# Design review: a minibinder for an Erysipelotrichaceae histidine phosphatase family protein

The starting design is a 63-residue minibinder whose fold includes an N-terminal strand, a loop following it, and a C-terminal helix. Modelling finds no settled way for it to sit on its target, a histidine phosphatase family protein from Erysipelotrichaceae.

Target sequence: MITFYIVRHGETLFNQKHLMQGWCDSPLTNQAIENARALGKRLQNIKFEGVYTSSSERAWRSAKYIMEDRHPNDVQLCDELKEINFGIMEGENEFVGRIAKQQHHREYGWVDEGGENMDMIRARVYRILKEIAEKHQNGNVLIVTHGVVMMSLLDDLKSGYMEAQGPGFHINNLAIMKISYEAEQFKIIKVNG

Starting binder: MKFRLKLPLGPGKNVYEIFQDENGEVRAKLIEQSSSDPAEALRSKLKAKRIAAIIAQLVKENE

Predicted complex (target, then binder):
């Protein structure tokens, strides 16, 4: 059994200004760096067989601060763990993006904008998580990724959970979601927003 | 604050790098171009400039 500790990257400047941040990127805030270090201390007694992150700087830099005082091995970058691509909406205000999303129904995603939808990101994320789980076979793995990625997994693995939380639900920066992989099945162990 | 931002603007083809220069000014530089469509190139350039201006304002606010 593999236990994934799936973490949303620390707060960025675009997060502070509510700008859409998929494949584009912005720096971590100074507070996010301090918070990542604090998370590292909270996780210090957990042995990780590996550390894998999105190739976006905000993700692998968060992981470097989480792991700065520790072994294990190098942080490994995975393009498959990148946030959803918003296409031409990258850098736009999230309020504008929310209005556009409501007008085009949520199931279409951002494909018309040259980006991705929930099915596309879920497929690439499950593919890489399965590969990682089969490589290590047992133990704990740290994953640093993004909010929409984590919500796409949550929506698939725990149907109805997000609706029950209400329309304001989101995954907080540096929040941890625990997922097990065993017998070729993913299961949500814990959701900490 | 030092950063590098890759913006796959347009149909995911043009990539801009946004960075802070020696004088502290936030600039945008085209680092990859795969579209020959002038309208797409202009849209990508204008978006990169707008995002660079947003980041420049954020940097000043955090100083």
């Amino acid at each position: 059994m593999i236990t994934f500790y799936i973490v949303r990257h620390g707060e960025t400047l675009f997060n502070q200004k509510h700008l859409m941040q998929g494949w584009c990127d912005s720096p971590l805030t100074n507070q996010a760096i301090e918070n990542a270090r604090a998370l590292g201390k909270r996780l210090q007694n957990i042995k990780f067989e590996g550390v894998y992150t999105s190739s976006s700087e905000r993700a692998w830099r968060s992981a470097k601060y989480i792991m700065e005082d520790r072994h294990p091995n190098d942080v490994q970058l995975c393009d498959e763990l990148k946030e959803i691509n918003f296409g031409i909406m990258e850098g736009e205000n999230e309020f504008v993006g929310r209005i556009a999303k409501q007008q085009h129904h949520r199931e279409y995603g951002w494909v018309d904008e040259g980006g991705e939808n929930m099915d596309m990101i879920r497929a690439r994320v499950y593919r890489i998580l399965k590969e990682i789980a089969e490589k290590h076979q047992n133990g704990n793995v740290l994953i640093v990724t993004h909010g929409v990625v984590m919500m796409s997994l949550l929506d698939d693995l725990k149907s109805g959970y997000m609706e029950a939380q209400g329309p304001g639900f989101h995954i907080n920066n540096l929040a941890i979601m625990k997922i097990s992989y065993e017998a070729e099945q993913f299961k949500i162990i814990k959701v900490n927003g | 604050m030092k950063f590098r931002l890759k913006l796959p603007l347009g149909p995911g083809k043009n990539v801009y790098e946004i960075f802070q220069d020696e004088n502290g000014e936030v600039r945008a530089k085209l680092i990859e171009q795969s579209s020959s469509d002038p309208a797409e190139a202009l849209r990508s350039k204008l978006k990169a400039k707008r995002i660079a201006a947003i980041i420049a304002q954020l940097v000043k606010e955090n100083e």

All structures and binding outcomes here are computed predictions, not measurements. Every edit is made to the binder, and each mutant is built from and compared with the working design, the best one up to that point.

## The binder's helix and loop

The first mutant pairs R4G in the strand with I51V in the helix, at positions with no assignable contacts. Predicted binding is diminished. The mutant has no reliable placement either, so contacts cannot explain the loss or divide it between the edits.

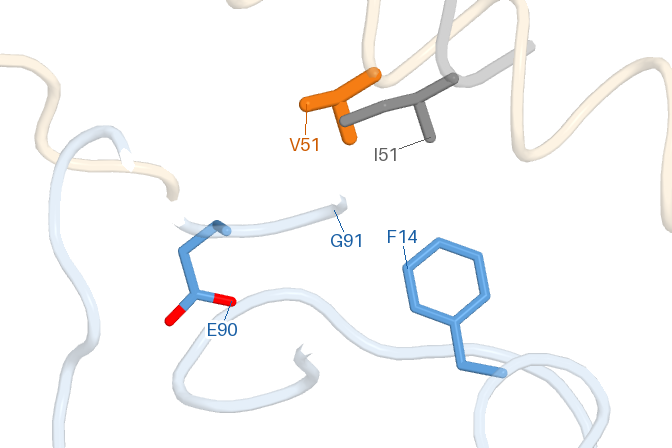
I51V beside target F14, E90 and G91, with the old side chain gray, the new one orange and target residues blue. In every panel, a dashed line is a polar contact in that particular model; the discussion ignores those that don't recur across predictions.

G10M adds a long, hydrophobic side chain to the loop, where the glycine has no known partner. The model reports essentially unaltered binding. The binder remains unsettled on the target, and G10 stays.

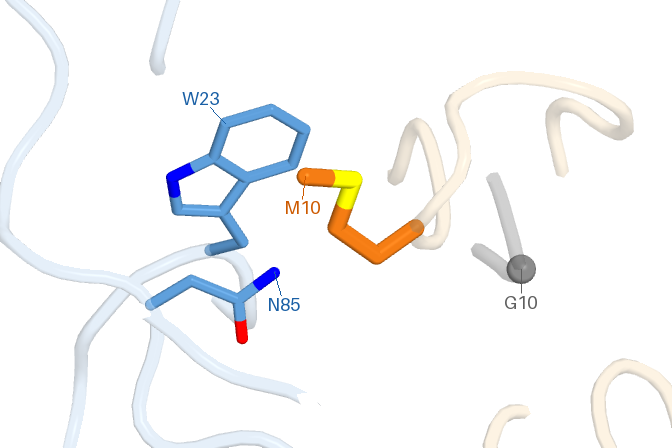
G10M with target W23 and N85.

R50K exchanges one positive helix residue for another, again with no established contacts. The predicted grip is about as tight as before. No dependable pose emerges, and the edit is left behind.

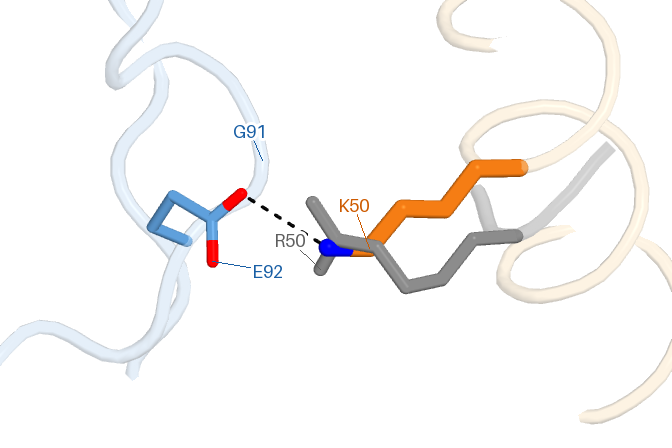
R50K with target G91 and E92.

The next mutant repeats R50K and adds I51W, putting a bulky ring at the adjacent position. With both in place, the binder is predicted to underperform the working design. Since R50K alone changes little, tryptophan is the likelier cause, though there is no trustworthy pose to show why.

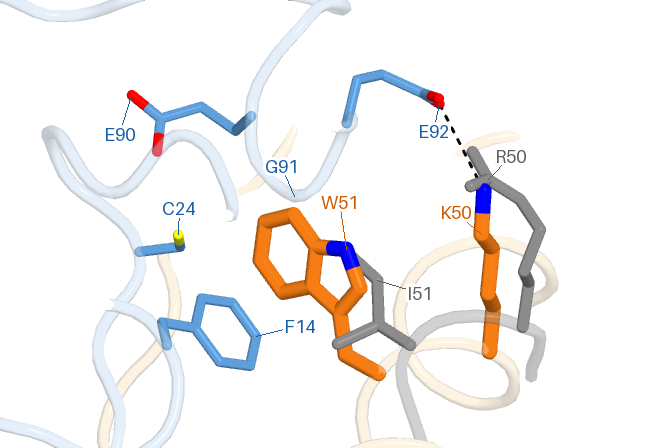
I51W and R50K with target F14, C24, E90, G91 and E92.

Here R50Y is examined, trading the arginine's charge for an aromatic ring. Predicted binding is largely unaffected. With the binder's placement still uncertain, this says little about what position 50 prefers.

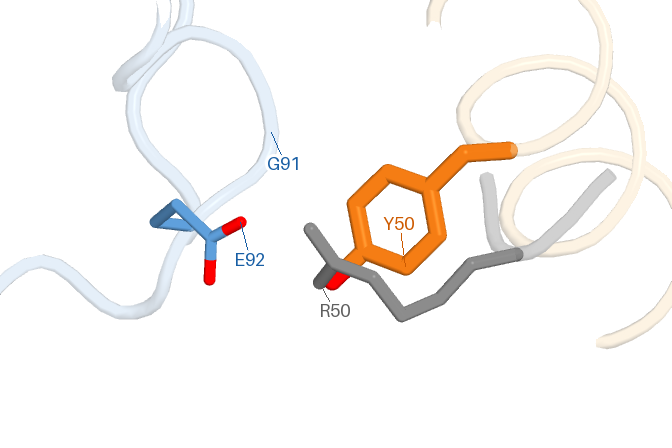
R50Y with target G91 and E92.

I55L and N62Q are conservative edits late in the helix, where neither old residue has a defined partner. The model reports improved binding, and this mutant becomes the working design. The binder now takes a definite pose, with L55 against target L13 and Q62 making no lasting contact. Leucine's shape may suit that hydrophobic spot, but neither edit is tested alone.

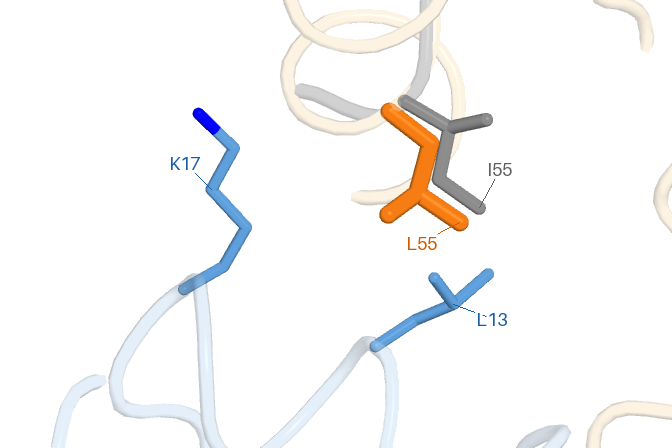
I55L with target L13 and K17.

## Around target F14, C24 and I88

I51K puts a charge where the binder's isoleucine rests on target F14 and G91. The predicted grip is far looser than before, and the defined pose is lost. A likely reason is the cost of stripping water from a lysine to hold it against a nonpolar surface.

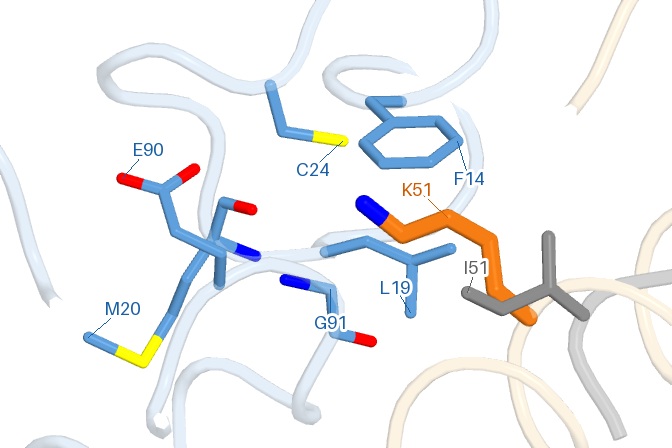
I51K with target residues including F14, L19, E90 and G91.

L5A trims a strand leucine that lies against target F14 and C24, while Q57L replaces a helix residue with no consistent contact. With these edits, the binder is expected to underperform the working design. It can no longer be placed reliably. Lost packing at position 5 is a plausible cause, although Q57L may contribute.

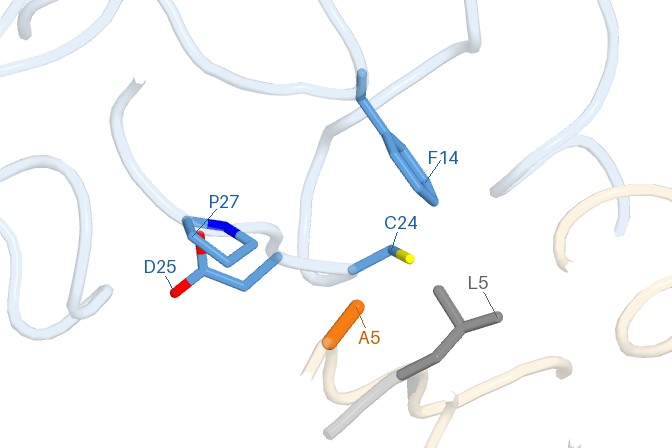
L5A with target F14, C24, D25 and P27.

Next come L5F, which enlarges that same leucine, and P11R, which replaces a loop proline touching target W23. Predicted binding is greatly enhanced, and both edits enter the working design.

The binder shifts, so that F5 lies across target F14, D25, S26 and P27, and R11 reaches target I88 and G114. Binder L7 picks up target C24, while binder F3 and L9 let go of target S26 and I88, respectively. The broad ring and the long arginine may each fit this surface better, but their contributions cannot be separated.

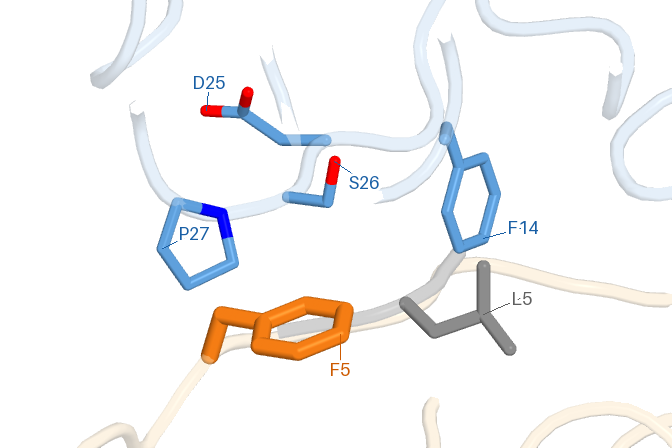
L5F with target F14, D25, S26 and P27.

I51T puts a smaller, polar residue in place of the isoleucine, which still meets target F14 and G91. The model reports severely impaired binding, with no settled pose. Threonine branches as isoleucine does, so branching alone seems insufficient. Together with the valine, tryptophan and lysine mutants, this suggests a site sensitive to both size and polarity.

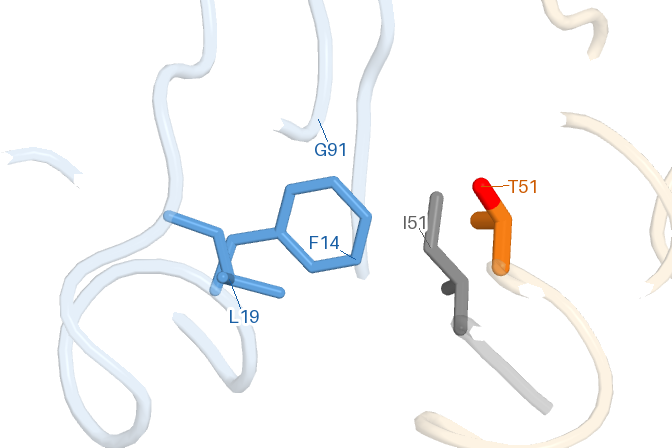
I51T with target F14, L19 and G91.

R11P restores proline where arginine touches target I88 and G114, and I54A shortens a helix residue lying against target K17. The predicted grip is looser than before. P11 keeps only I88, while A54 still meets K17. Elsewhere, binder E61 loses its salt bridge to K17, and binder F3 and F5 lose target P27 and D25, respectively, although L55 gains target L13. These scattered losses probably outweigh the gain, and either edit could be responsible.

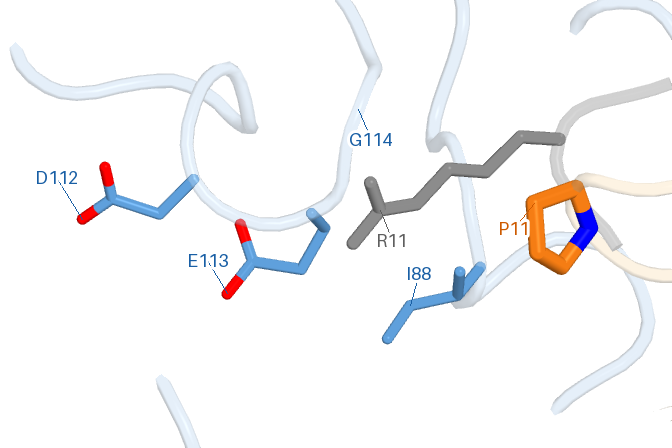
R11P with target I88, D112, E113 and G114.

L9N and L58R make two leucines polar: one grazes target C24 and E90, and the other sits against target L13 and K17. With both in place, the binder is predicted to fall far short of the working design. No reliable pose remains. L58 has more packing to lose, and an arginine there could repel K17, but L9N might also unsettle the strand.

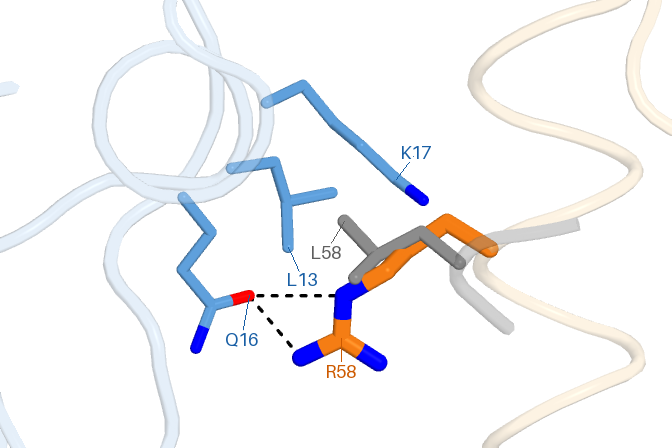
L58R with target L13, Q16 and K17.

Here F5Y and I51Y are examined together. The phenylalanine covers target F14 and D25 through P27, and the isoleucine touches F14 and G91. Predicted binding is sharply diminished, and the placement becomes uncertain. A large, partly polar ring at position 51 would be a poor fit for that apparently selective site, though burying a hydroxyl at position 5 could also be costly.

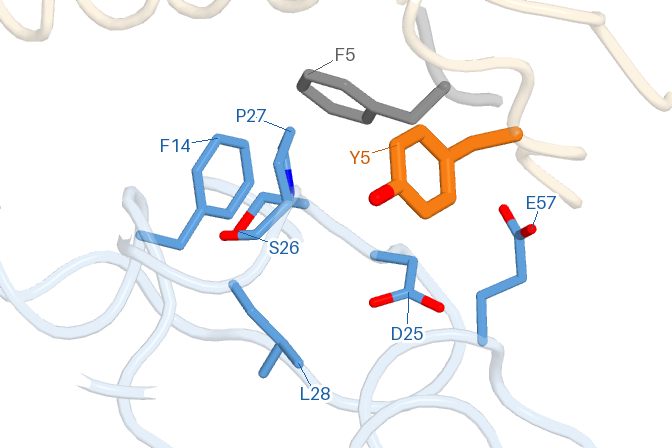
F5Y with target F14, D25 through L28, and E57.

## Around target E92 and G114

K47Y replaces a helix lysine that hydrogen-bonds to the backbone of target I88 and E90 and lies along E92, forming a salt bridge with it. The model reports greatly impaired binding. Y47 only brushes target G87 and I88, and a new hydrogen bond from binder R50 to the E90 backbone does not make up the difference. Tyrosine probably cannot replace an ammonium group that serves backbone oxygens and a carboxylate at once.

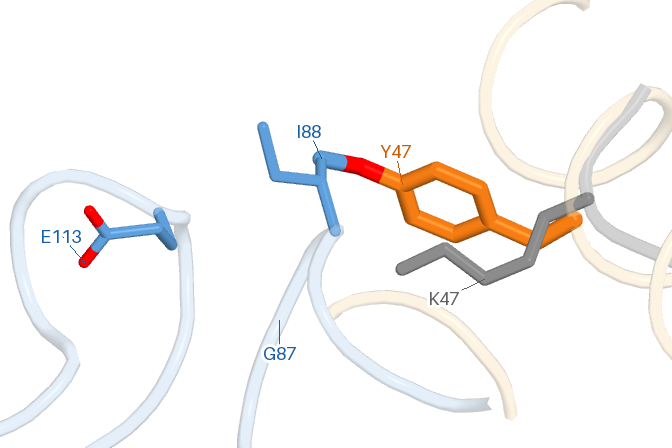
K47Y with target G87, I88 and E113.

R11L and R50Y remove two arginines, the first touching target I88 and G114 and the second salt-bridged to target E92. The predicted grip is much looser. L11 merely skims target D112, E113 and G114, and Y50 hardly reaches G91 and E92. Losing positive charge beside these acidic residues is the likely problem. R50Y's earlier neutral result does not clear it, because that comes from a binder with no established salt bridge to lose.

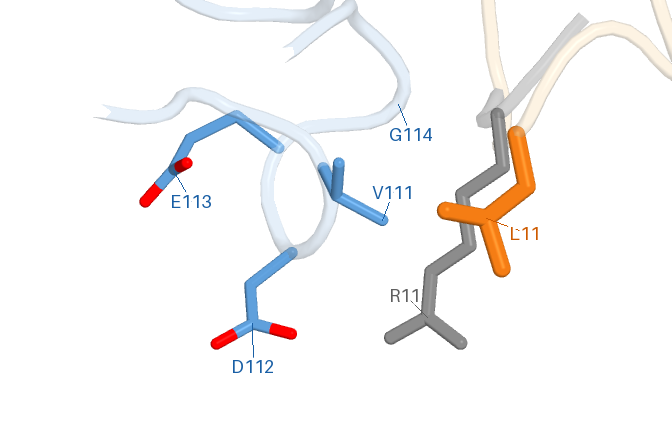
R11L with target V111, D112, E113 and G114.

## The binder's N-terminal segment and the end of its helix

K2G removes a lysine side chain that has no steady partner on the target. With it in place, the binder is predicted to outperform the working design, and the edit is carried forward. G2 makes only glancing contact with target E57 and R61, too little to explain the gain. Added flexibility, or less positive charge near R61, may help.

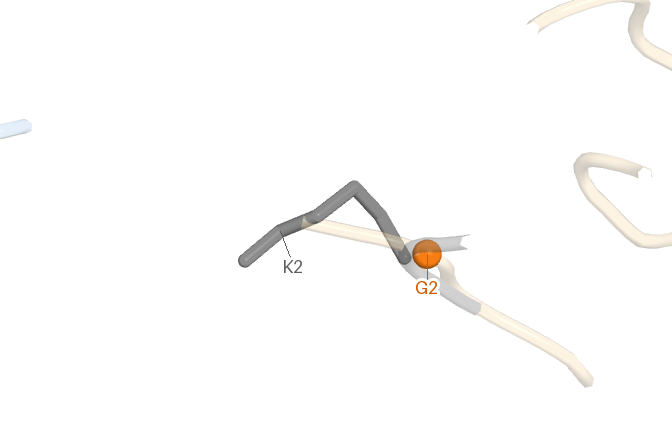
K2G, with no target residue close enough to be drawn.

F5L shrinks the phenylalanine, now resting on target C24 and D25, and L58I reshapes a leucine that meets target L13, F14 and K17. Predicted binding is greatly diminished by the pair. L5 touches target D25, S26 and P27, while I58 keeps L13 and K17 but loses F14.

The whole binder also moves. Its L7 leaves target W23, R11 gives up a hydrogen bond to the target V111 backbone and touches I88, K47 transfers its packing from I88 to E92, and P8 gains C24. Even modest changes of hydrophobic shape seem able to disturb distant contacts, though neither edit can be blamed alone.

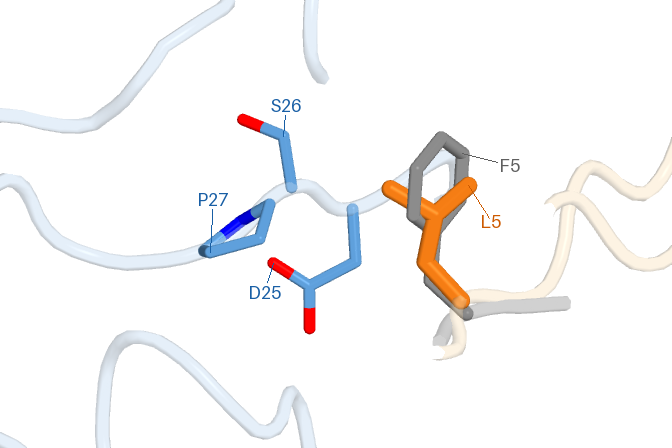
F5L with target D25, S26 and P27.

## The whole interface

The best design is the K2G mutant, which also carries L5F, P11R, I55L and N62Q. It is predicted to bind far better than the start, and its interface is modelled with confidence.

Final binder: MGFRFKLPLGRGKNVYEIFQDENGEVRAKLIEQSSSDPAEALRSKLKAKRIAAILAQLVKEQE

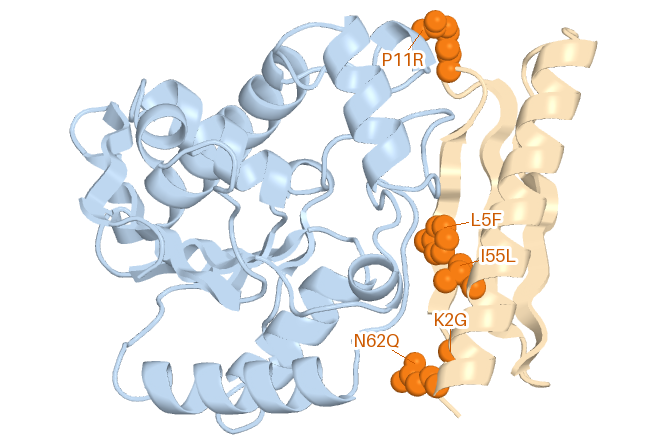
The final complex, with the target pale blue, the binder pale orange and side chains that differ from the start as orange spheres.

The predictions favor a hydrophobic helix face, with binder I54, L55 and L58 gathered on target F14, and L58 and Q62 meeting target L13. Nearby, position 51 rests on target E90 and does best as isoleucine. Lysine and threonine each weaken predicted binding greatly on their own, while the evidence against valine, tryptophan and tyrosine comes from paired edits.

Along the strand, binder F3, F5, L7 and P8 cover target W23, C24, D25 and P27, and R4 makes a backbone hydrogen bond with target E57. Phenylalanine appears the best choice tried at position 5, though it is never tested alone. Glycine is favored over lysine at position 2.

Charged residues complete the interface. Lysine at 47 has the clearest support, engaging target E92 and the backbone of I88 and E90. Binder R50 also pairs with E92, R11 hydrogen-bonds to the backbone of target V111 and D112, and E61 pairs with target K17. The predictions favor keeping these charges and the hydrophobic shapes at 5, 51 and 58, and they argue against polar or bulky residues at 51 and against uncharged replacements facing the target's acidic loops.